# Nanobody side chains at the surface of a DUF433 protein

The target was a DUF433 domain-containing protein from the Terrabacteria group.

Target sequence: MIARQPGIRRGRPILAGTSVSVNRIVRWHKQGIAPEEIGRRIGHVSIAQIYAALTYYHANREAVEADMAGEDEEADRLEQEWYEAERGQR

Starting nanobody, numbered sequentially along the chain: QWQLVESGGGLVQAGGSLRLSCTASGGDFFINRMGWYRQTAGNEREWVAFIRDNGTTDYADSVKGRFTISRDNAKNTVYLQMNSLKPEDTAVYYCATLELEPGLTVSWGQGTPVTVSS

Co-folded model of the target and the binder:
């Protein structure tokens, strides 16, 4: 089942009872990796949970895509902060 | 925990080329971004290039048009093709990863030295 919990992954959808986000599963999915392989790489989620995440994604594509884009923007900001910090600390 | 192993460094004449490789293990290579940094003696580490999980790339202005970052997800390997090398490219080159989940975490390789002679 899919849940949201305050304080876990900033409230984004997760596999209930874990800290594994739907976004993490979708990133594997977009690489063409089969659900069984995704489960093996994560190691602590069931195949049923992986299919639940993929079902959630396909039912909520726009929202999940927007949230993933936000994660990418945050990563870009962190990389910029590293670059700026190195330049500013010369 | 990630293990990142760089290779391909060495001595090369100005105008020459080198290809650096970084083989990764212990992490979710396919879904994380990979990057290259470099450090010259007496200076701080400088960003060179990164490649995102969707394949898009970005480069420092000093290397645009000369360096190309790429990845081979089947081999858990990221590459840096360095062409038209200049003496100022002399540095220790480090592979790095930025992991988004469970939280933002950066991991580094041990570095591979590159020397460009004039």
């Amino acid at each position: 089942m899919i849940a949201r919990q305050p304080g876990i992954r900033r409230g984004r959808p997760i596999l209930a009872g874990t800290s594994v986000s739907v976004n993490r599963i979708v990133r594997w999915h977009k690489q063409g990796i089969a659900p069984e392989e995704i489960g093996r790489r994560i190691g602590h989620v069931s195949i049923a949970q992986i299919y639940a995440a993929l079902t959630y994604y396909h039912a909520n594509r726009e929202a999940v895509e927007a949230d993933m884009a936000g994660e990418d923007e945050e990563a870009d900001r962190l990389e910029q902060e590293w670059y700026e910090a190195e330049r500013g600390q010369r | 925990q990630w293990q990142l192993v760089e290779s391909g460094g060495g001595l090369v004449q100005a105008g020459g080329s080198l290809r650096l490789s970084c083989t990764a293990s212990g992490g979710d290579f396919f879904i994380n971004r990979m990057g290259w940094y470099r450090q010259t003696a007496g200076n701080e580490r400088e960003w060179v290039a990164f490649i995102r999980d969707n394949g898009t790339t970005d480069y420092a202005d000093s290397v645009k048009g000369r360096f190309t970052i790429s990845r081979d997800n089947a081999k858990n390997t990221v590459y840096l093709q360095m062409n038209s090398l200049k003496p100022e490219d002399t540095a220790v080159y480090y592979c790095a990863t930025l992991e988004l989940e469970p939280g933002l975490t950066v991991s580094w390789g041990q570095g591979t030295p590159v020397t460009v002679s004039s």

All structures and binding outcomes here were predicted by computation, and none came from an assay.

## CDR2 and CDR3 against charged residues

Round 1 put histidine in place of Phe50 in the binder's CDR2 and was predicted to improve binding greatly. Phenylalanine had only grazed the target's Asp76 and Glu79, whereas histidine packed against Glu79 and hydrogen-bonded to it. A polar ring probably suited this acidic helix better. In the binder's framework, Trp47 also engaged that glutamate, while Trp108 lost contact with target Trp82. This variant became the parent.

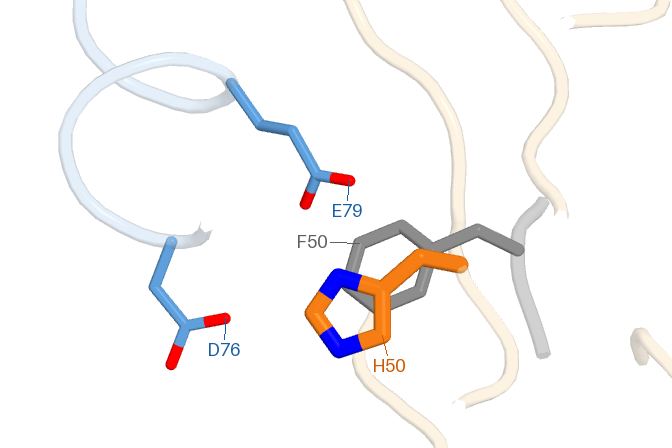
Histidine (orange) in place of Phe50 (gray), with target Asp76 and Glu79 in blue. Dashes in these pictures mark polar contacts in a single prediction; the description keeps to bonds found in a majority of the models.

Glutamine in place of Leu100 in CDR3 ranked far worse in round 2. Leucine had rested against target Glu71, with a backbone hydrogen bond to target Arg9. The variant could not be placed reliably on the target, leaving the cause unclear.

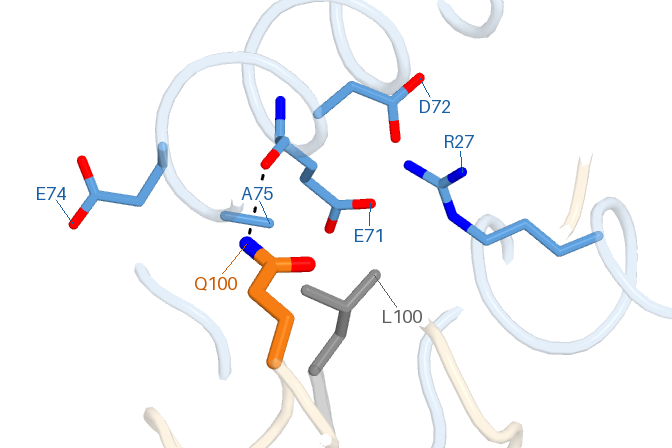
Glutamine in place of Leu100, near target Glu71, Asp72 and Ala75.

Round 3 combined aspartate in place of Glu101 with aspartate in place of Pro102, and this CDR3 pair was expected to enhance affinity. Asp101 kept the salt bridge to target Arg9 and the hydrogen bond to target Ser21, but no longer touched target Arg24. Asp102 exchanged proline's backbone hydrogen bond to Arg9 for a salt bridge. Extra negative charge beside the arginine plausibly helped, though neither mutation was tested alone. Both were carried forward.

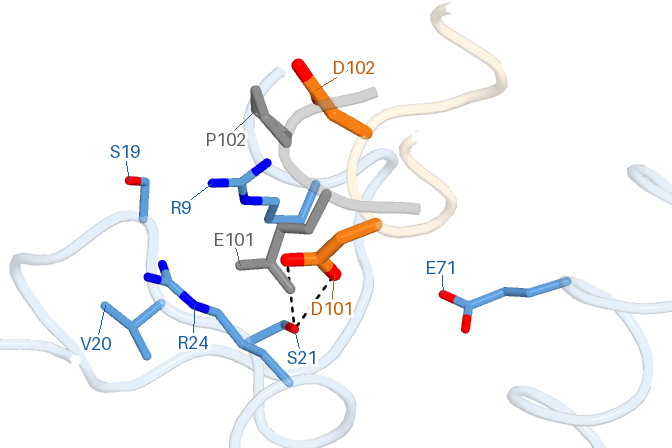
Aspartates in place of Glu101 and Pro102, with target Arg9, Ser21, Arg24 and Glu71.

With tyrosine in place of Asp102, round 4 was predicted to impair binding. The ring lay against target Arg9 but gave up the salt bridge, suggesting that charge served better here than bulk.

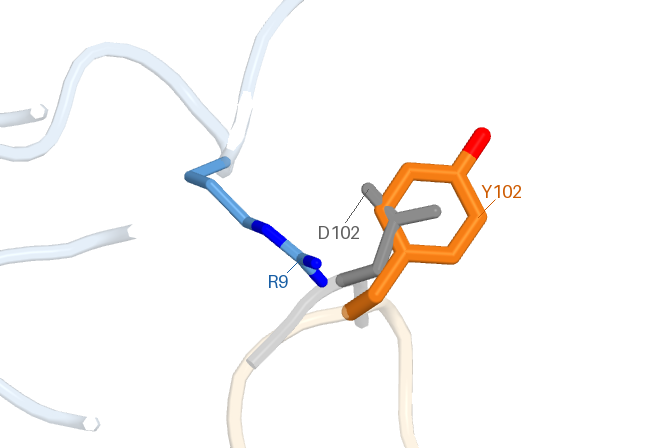
Tyrosine in place of Asp102, beside target Arg9.

## Around the target's Trp28 and Glu71

Asparagine in place of Ile31 in CDR1, in round 5, was expected to reduce affinity sharply. Isoleucine had nestled against the target's Arg24, Arg27 and Trp28, and the variant had no dependable binding mode. A polar amide was probably a poor match for the tryptophan ring and arginine stems.

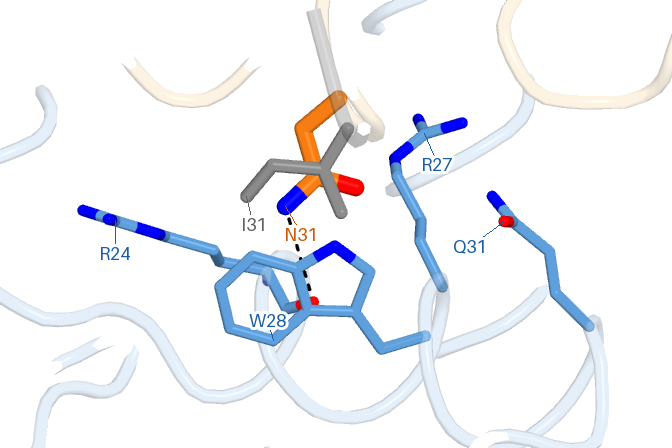
Asparagine in place of Ile31, with target Arg24, Arg27 and Trp28.

Round 6 tried histidine in place of Leu100 and ranked far worse. Where leucine had packed against target Glu71, histidine only skimmed it and the target's Arg27 and Asp72. Binder Leu98 also lost contact with target Ala75, so the rigid ring may have fitted poorly.

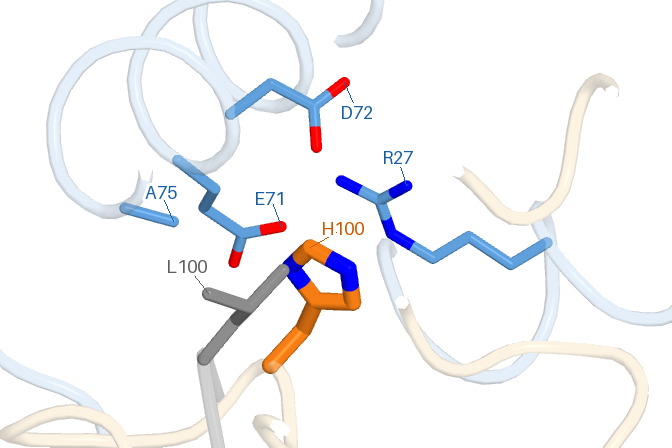
Histidine in place of Leu100, near target Arg27, Glu71 and Asp72.

In round 7, tyrosine in place of Phe30 in CDR1 and asparagine in place of Asp53 in CDR2 were predicted to be very harmful together. Phe30 had leaned on target Trp28, and Asp53 had formed a salt bridge with target Arg27. No convincing complex emerged. The lost charge was a plausible cause, but either mutation could have contributed.

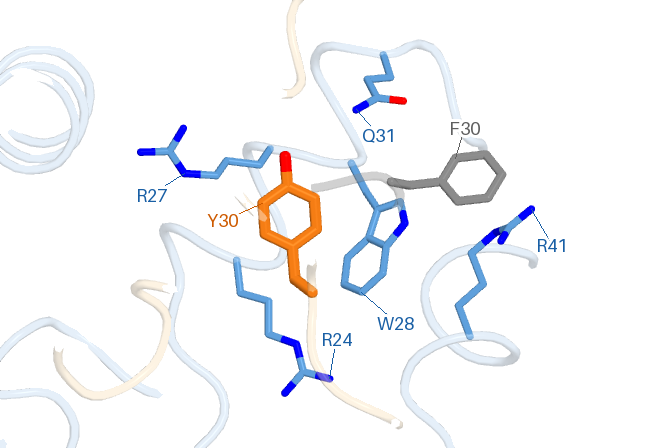
Tyrosine in place of Phe30, with the variant laid onto the parent's pose near target Trp28, Gln31 and Arg41.

Round 8 paired phenylalanine in place of Ile31 with leucine in place of Arg33, both in CDR1, and was predicted to destabilize the complex severely. Arg33 had formed salt bridges with the target's Asp72, Asp76 and Glu79, which leucine could not do, and phenylalanine may have crowded isoleucine's site by target Trp28. The variant's placement was uncertain, and the two effects could not be separated.

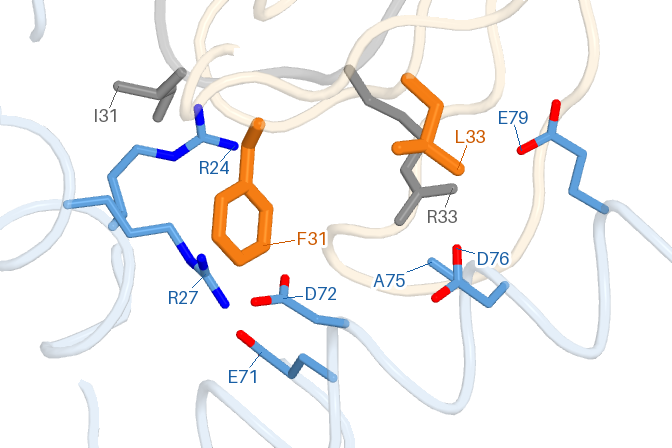
Phenylalanine in place of Ile31 and leucine in place of Arg33, with target Arg27, Asp72, Asp76 and Glu79.

Proline in place of Asp28 in CDR1 ranked far worse in round 9. Aspartate had paired with target Arg24 and packed against target Trp28, while proline merely brushed the target's Arg24 and Arg41. The binder shifted and its Ile31 lost its packing, perhaps because of the missing charge or a stiffer backbone.

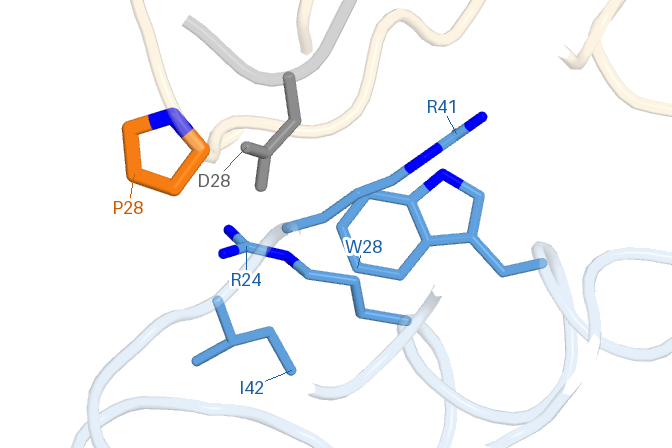
Proline in place of Asp28, near target Arg24, Trp28 and Arg41.

Round 10, with lysine in place of Leu100, was expected to reduce affinity greatly. A positive charge might have seemed a good match for leucine's partner, target Glu71, but no trustworthy pose emerged to explain the result.

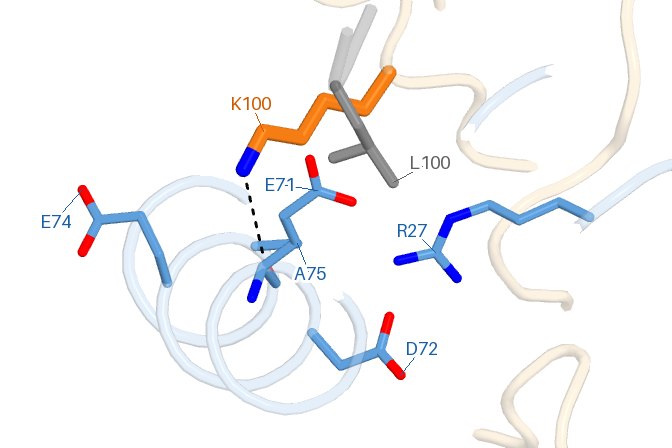
Lysine in place of Leu100, with target Glu71, Asp72 and Glu74.

## Along the acidic helix and nearby

Threonine in place of Leu104 in CDR3 was predicted to impair binding badly in round 11. Leucine had spanned the target's Glu74, Ala75 and Leu78, whereas threonine reached only Leu78. The binder moved, and its Asp28 lost the salt bridge to target Arg24. The longer nonpolar side chain seemed to help seat the loop.

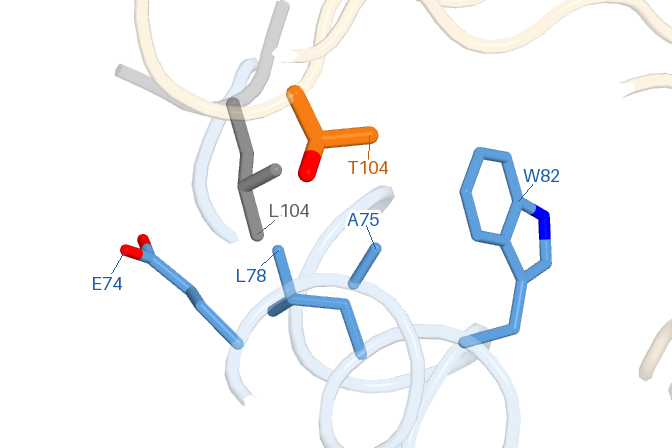
Threonine in place of Leu104, against target Glu74, Ala75 and Leu78.

Round 12 brought serine in place of Asp53 and proline in place of Asp102, and ranked far worse. The mutations removed the charges that had paired with the target's Arg27 and Arg9, respectively, and left no reliable pose. Either loss could have mattered.

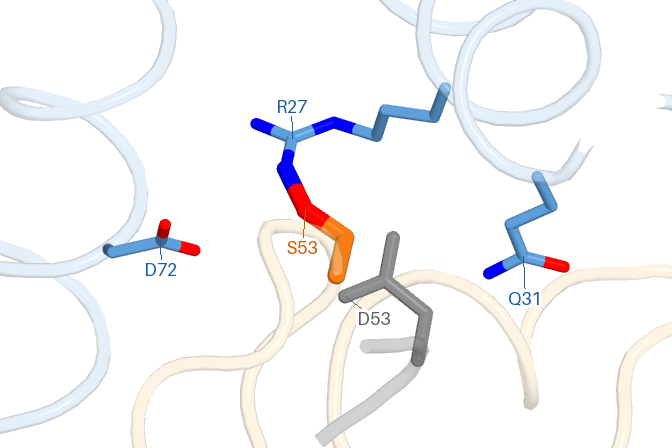
Serine in place of Asp53, near target Arg27, Gln31 and Asp72.

In round 13, arginine in place of Gly103 in CDR3 was predicted to be very harmful. Glycine had lightly touched target Arg10, and arginine found no lasting partner. The binder shifted, separating its Arg33 from target Asp72. Bulk, charge repulsion or lost backbone freedom might have been responsible.

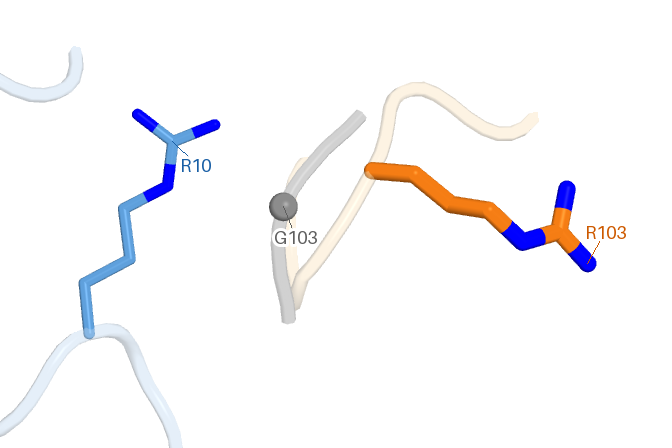
Arginine in place of Gly103, beside target Arg10.

Round 14 placed tyrosine in place of Arg52 in CDR2 and was expected to reduce affinity steeply. Arginine had lain against target Asp72 and formed a salt bridge with target Asp76. The variant could not be positioned with confidence, consistent with this acidic patch favoring a positive partner.

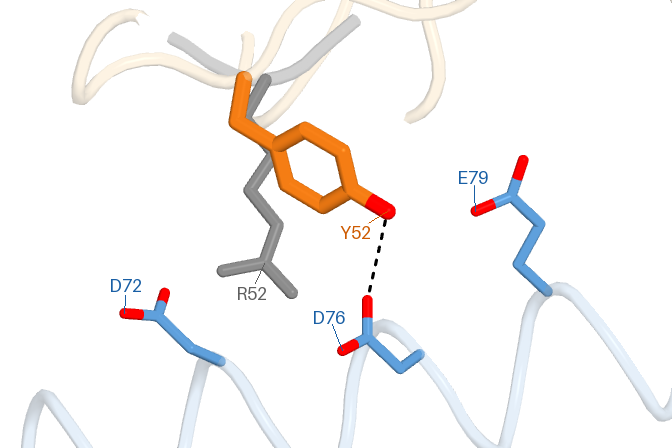
Tyrosine in place of Arg52, with target Asp72, Asp76 and Glu79.

Lysine in place of Arg33, in round 15, was predicted to destabilize the complex markedly. It kept the salt bridges to the target's Asp76 and Glu79, but lost arginine's bonds to target Asp72 and its packing along the helix, and the pose changed. Charge alone apparently could not replace arginine's broad, hydrogen-bonding tip.

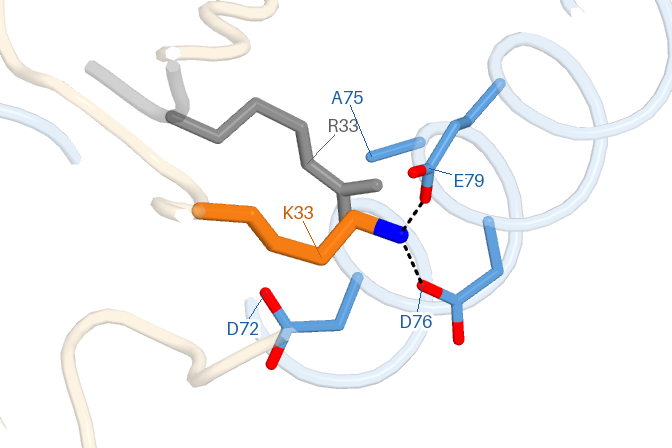
Lysine in place of Arg33, facing target Asp72, Ala75, Asp76 and Glu79.

## Around the target's Gln31 and Asp72

Glutamine in place of Asp53 ranked far worse in round 16. Aspartate had offered a salt bridge to target Arg27 and a backbone hydrogen bond to target Gln31, and the neutral variant gave no credible pose. The charge seemed valuable despite lying close to the like-charged target Asp72.

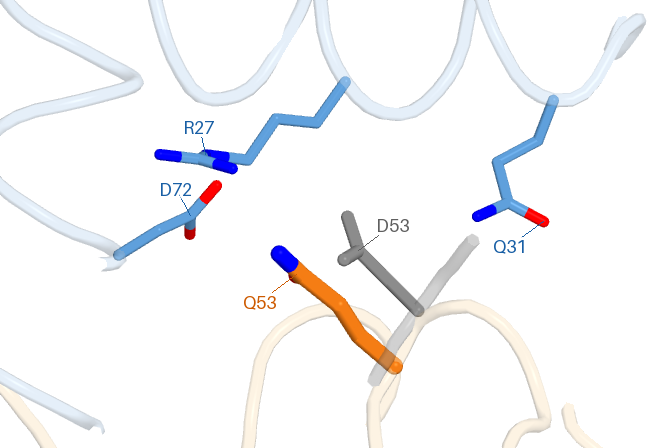
Glutamine in place of Asp53, with target Arg27, Gln31 and Asp72.

Round 17 tested glutamine in place of Phe30, which was predicted to be helpful. Phenylalanine had packed against target Trp28 and made a backbone hydrogen bond to target Gln31. Glutamine packed against both and hydrogen-bonded to Gln31, so a flexible amide probably suited this partly polar spot. The variant became the new parent.

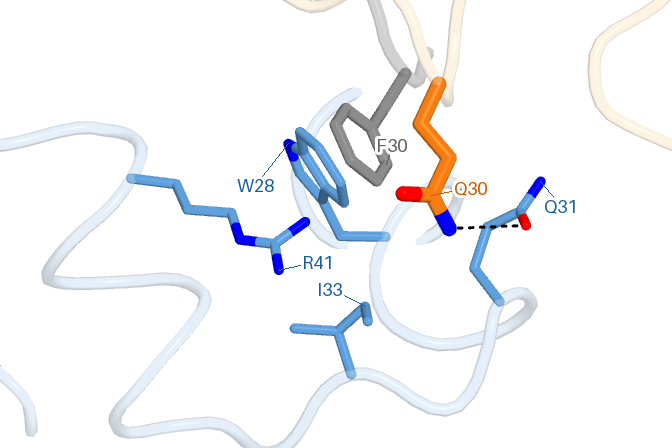
Glutamine in place of Phe30, near target Trp28 and Gln31.

Glutamine in place of Leu100 returned in round 18 and was predicted to be harmless, ranking about level with the parent. It traded leucine's packing against target Glu71 for hydrogen bonds to that residue's backbone and to target Asp72, plus contact with target Ala75. The contrast with round 2 suggested that the mutation's effect depended on the rest of the binder. The parent kept its leucine.

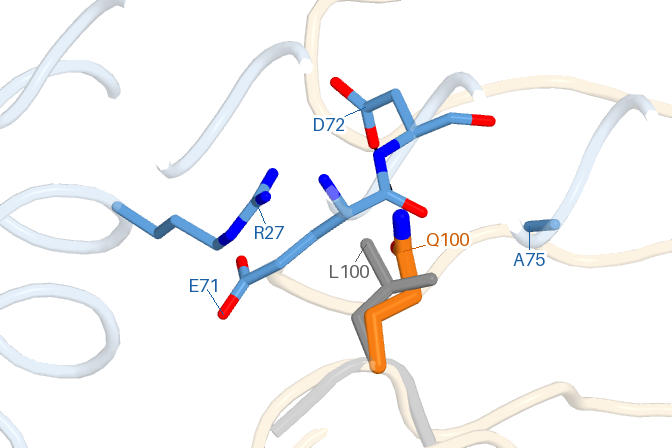
Glutamine in place of Leu100, with target Glu71, Asp72 and Ala75.

Round 19 combined tyrosine in place of Gln30 with tyrosine in place of Asp53 and was predicted to impair binding greatly. Tyr30 touched the target's Trp28 and Arg41 but lost the hydrogen bond to target Gln31. Tyr53 lay against target Arg27 without a salt bridge. Ring packing apparently did not make up for the polar bonds, though neither mutation was isolated.

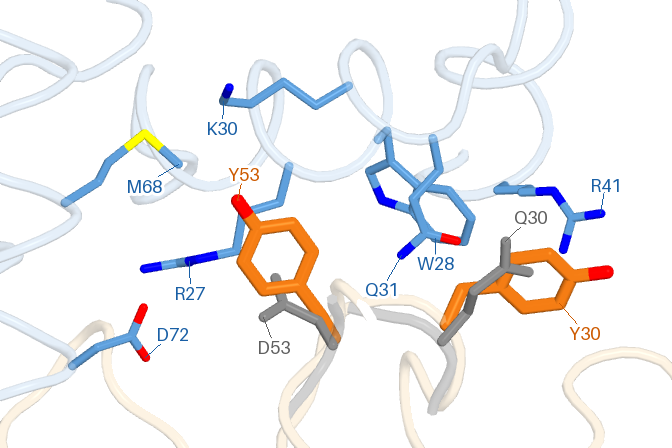
Tyrosines in place of Gln30 and Asp53, with target Arg27, Trp28, Gln31 and Arg41.

## The whole interface

The best design came from round 17 and ranked far better than the start. It carried glutamine in place of Phe30, histidine in place of Phe50, and aspartates in place of Glu101 and Pro102.

Final sequence: QWQLVESGGGLVQAGGSLRLSCTASGGDFQINRMGWYRQTAGNEREWVAHIRDNGTTDYADSVKGRFTISRDNAKNTVYLQMNSLKPEDTAVYYCATLELDDGLTVSWGQGTPVTVSS

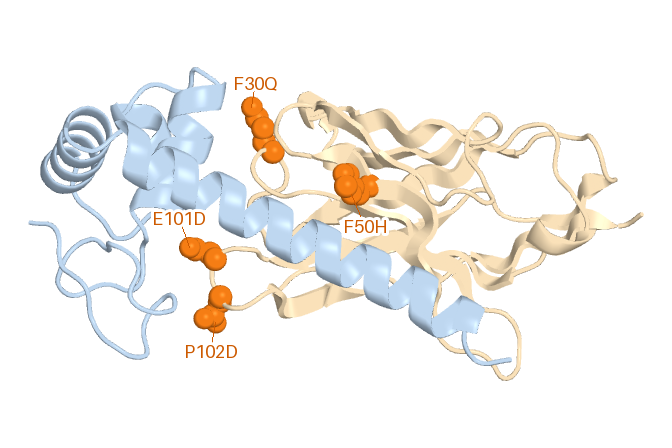
The final complex, with the target pale blue, the binder pale orange and side chains that differ from the start as orange spheres.

The predictions favored a binder that matched the target's charges patch by patch. The acidic helix bearing Asp72, Asp76 and Glu79 was best met by arginines at binder positions 33 and 52 and a hydrogen-bonding histidine at 50. The target's Arg24 and Arg27 were best met by aspartates at binder positions 28 and 53, and its Arg9 by aspartates at 101 and 102.

Between these charges, the predictions favored the binder's nonpolar Ile31 and Leu104, an amide at position 30, and leucine at 100, where glutamine was tolerated only in the later parent. In the final model, the binder's framework also covered the target's Trp82 and Tyr83. The changes to avoid were neutralizing the salt-bridging residues, substituting even lysine at 33, putting small polar side chains at 31 or 104, placing histidine or lysine at 100, and replacing the glycine at 103 with arginine.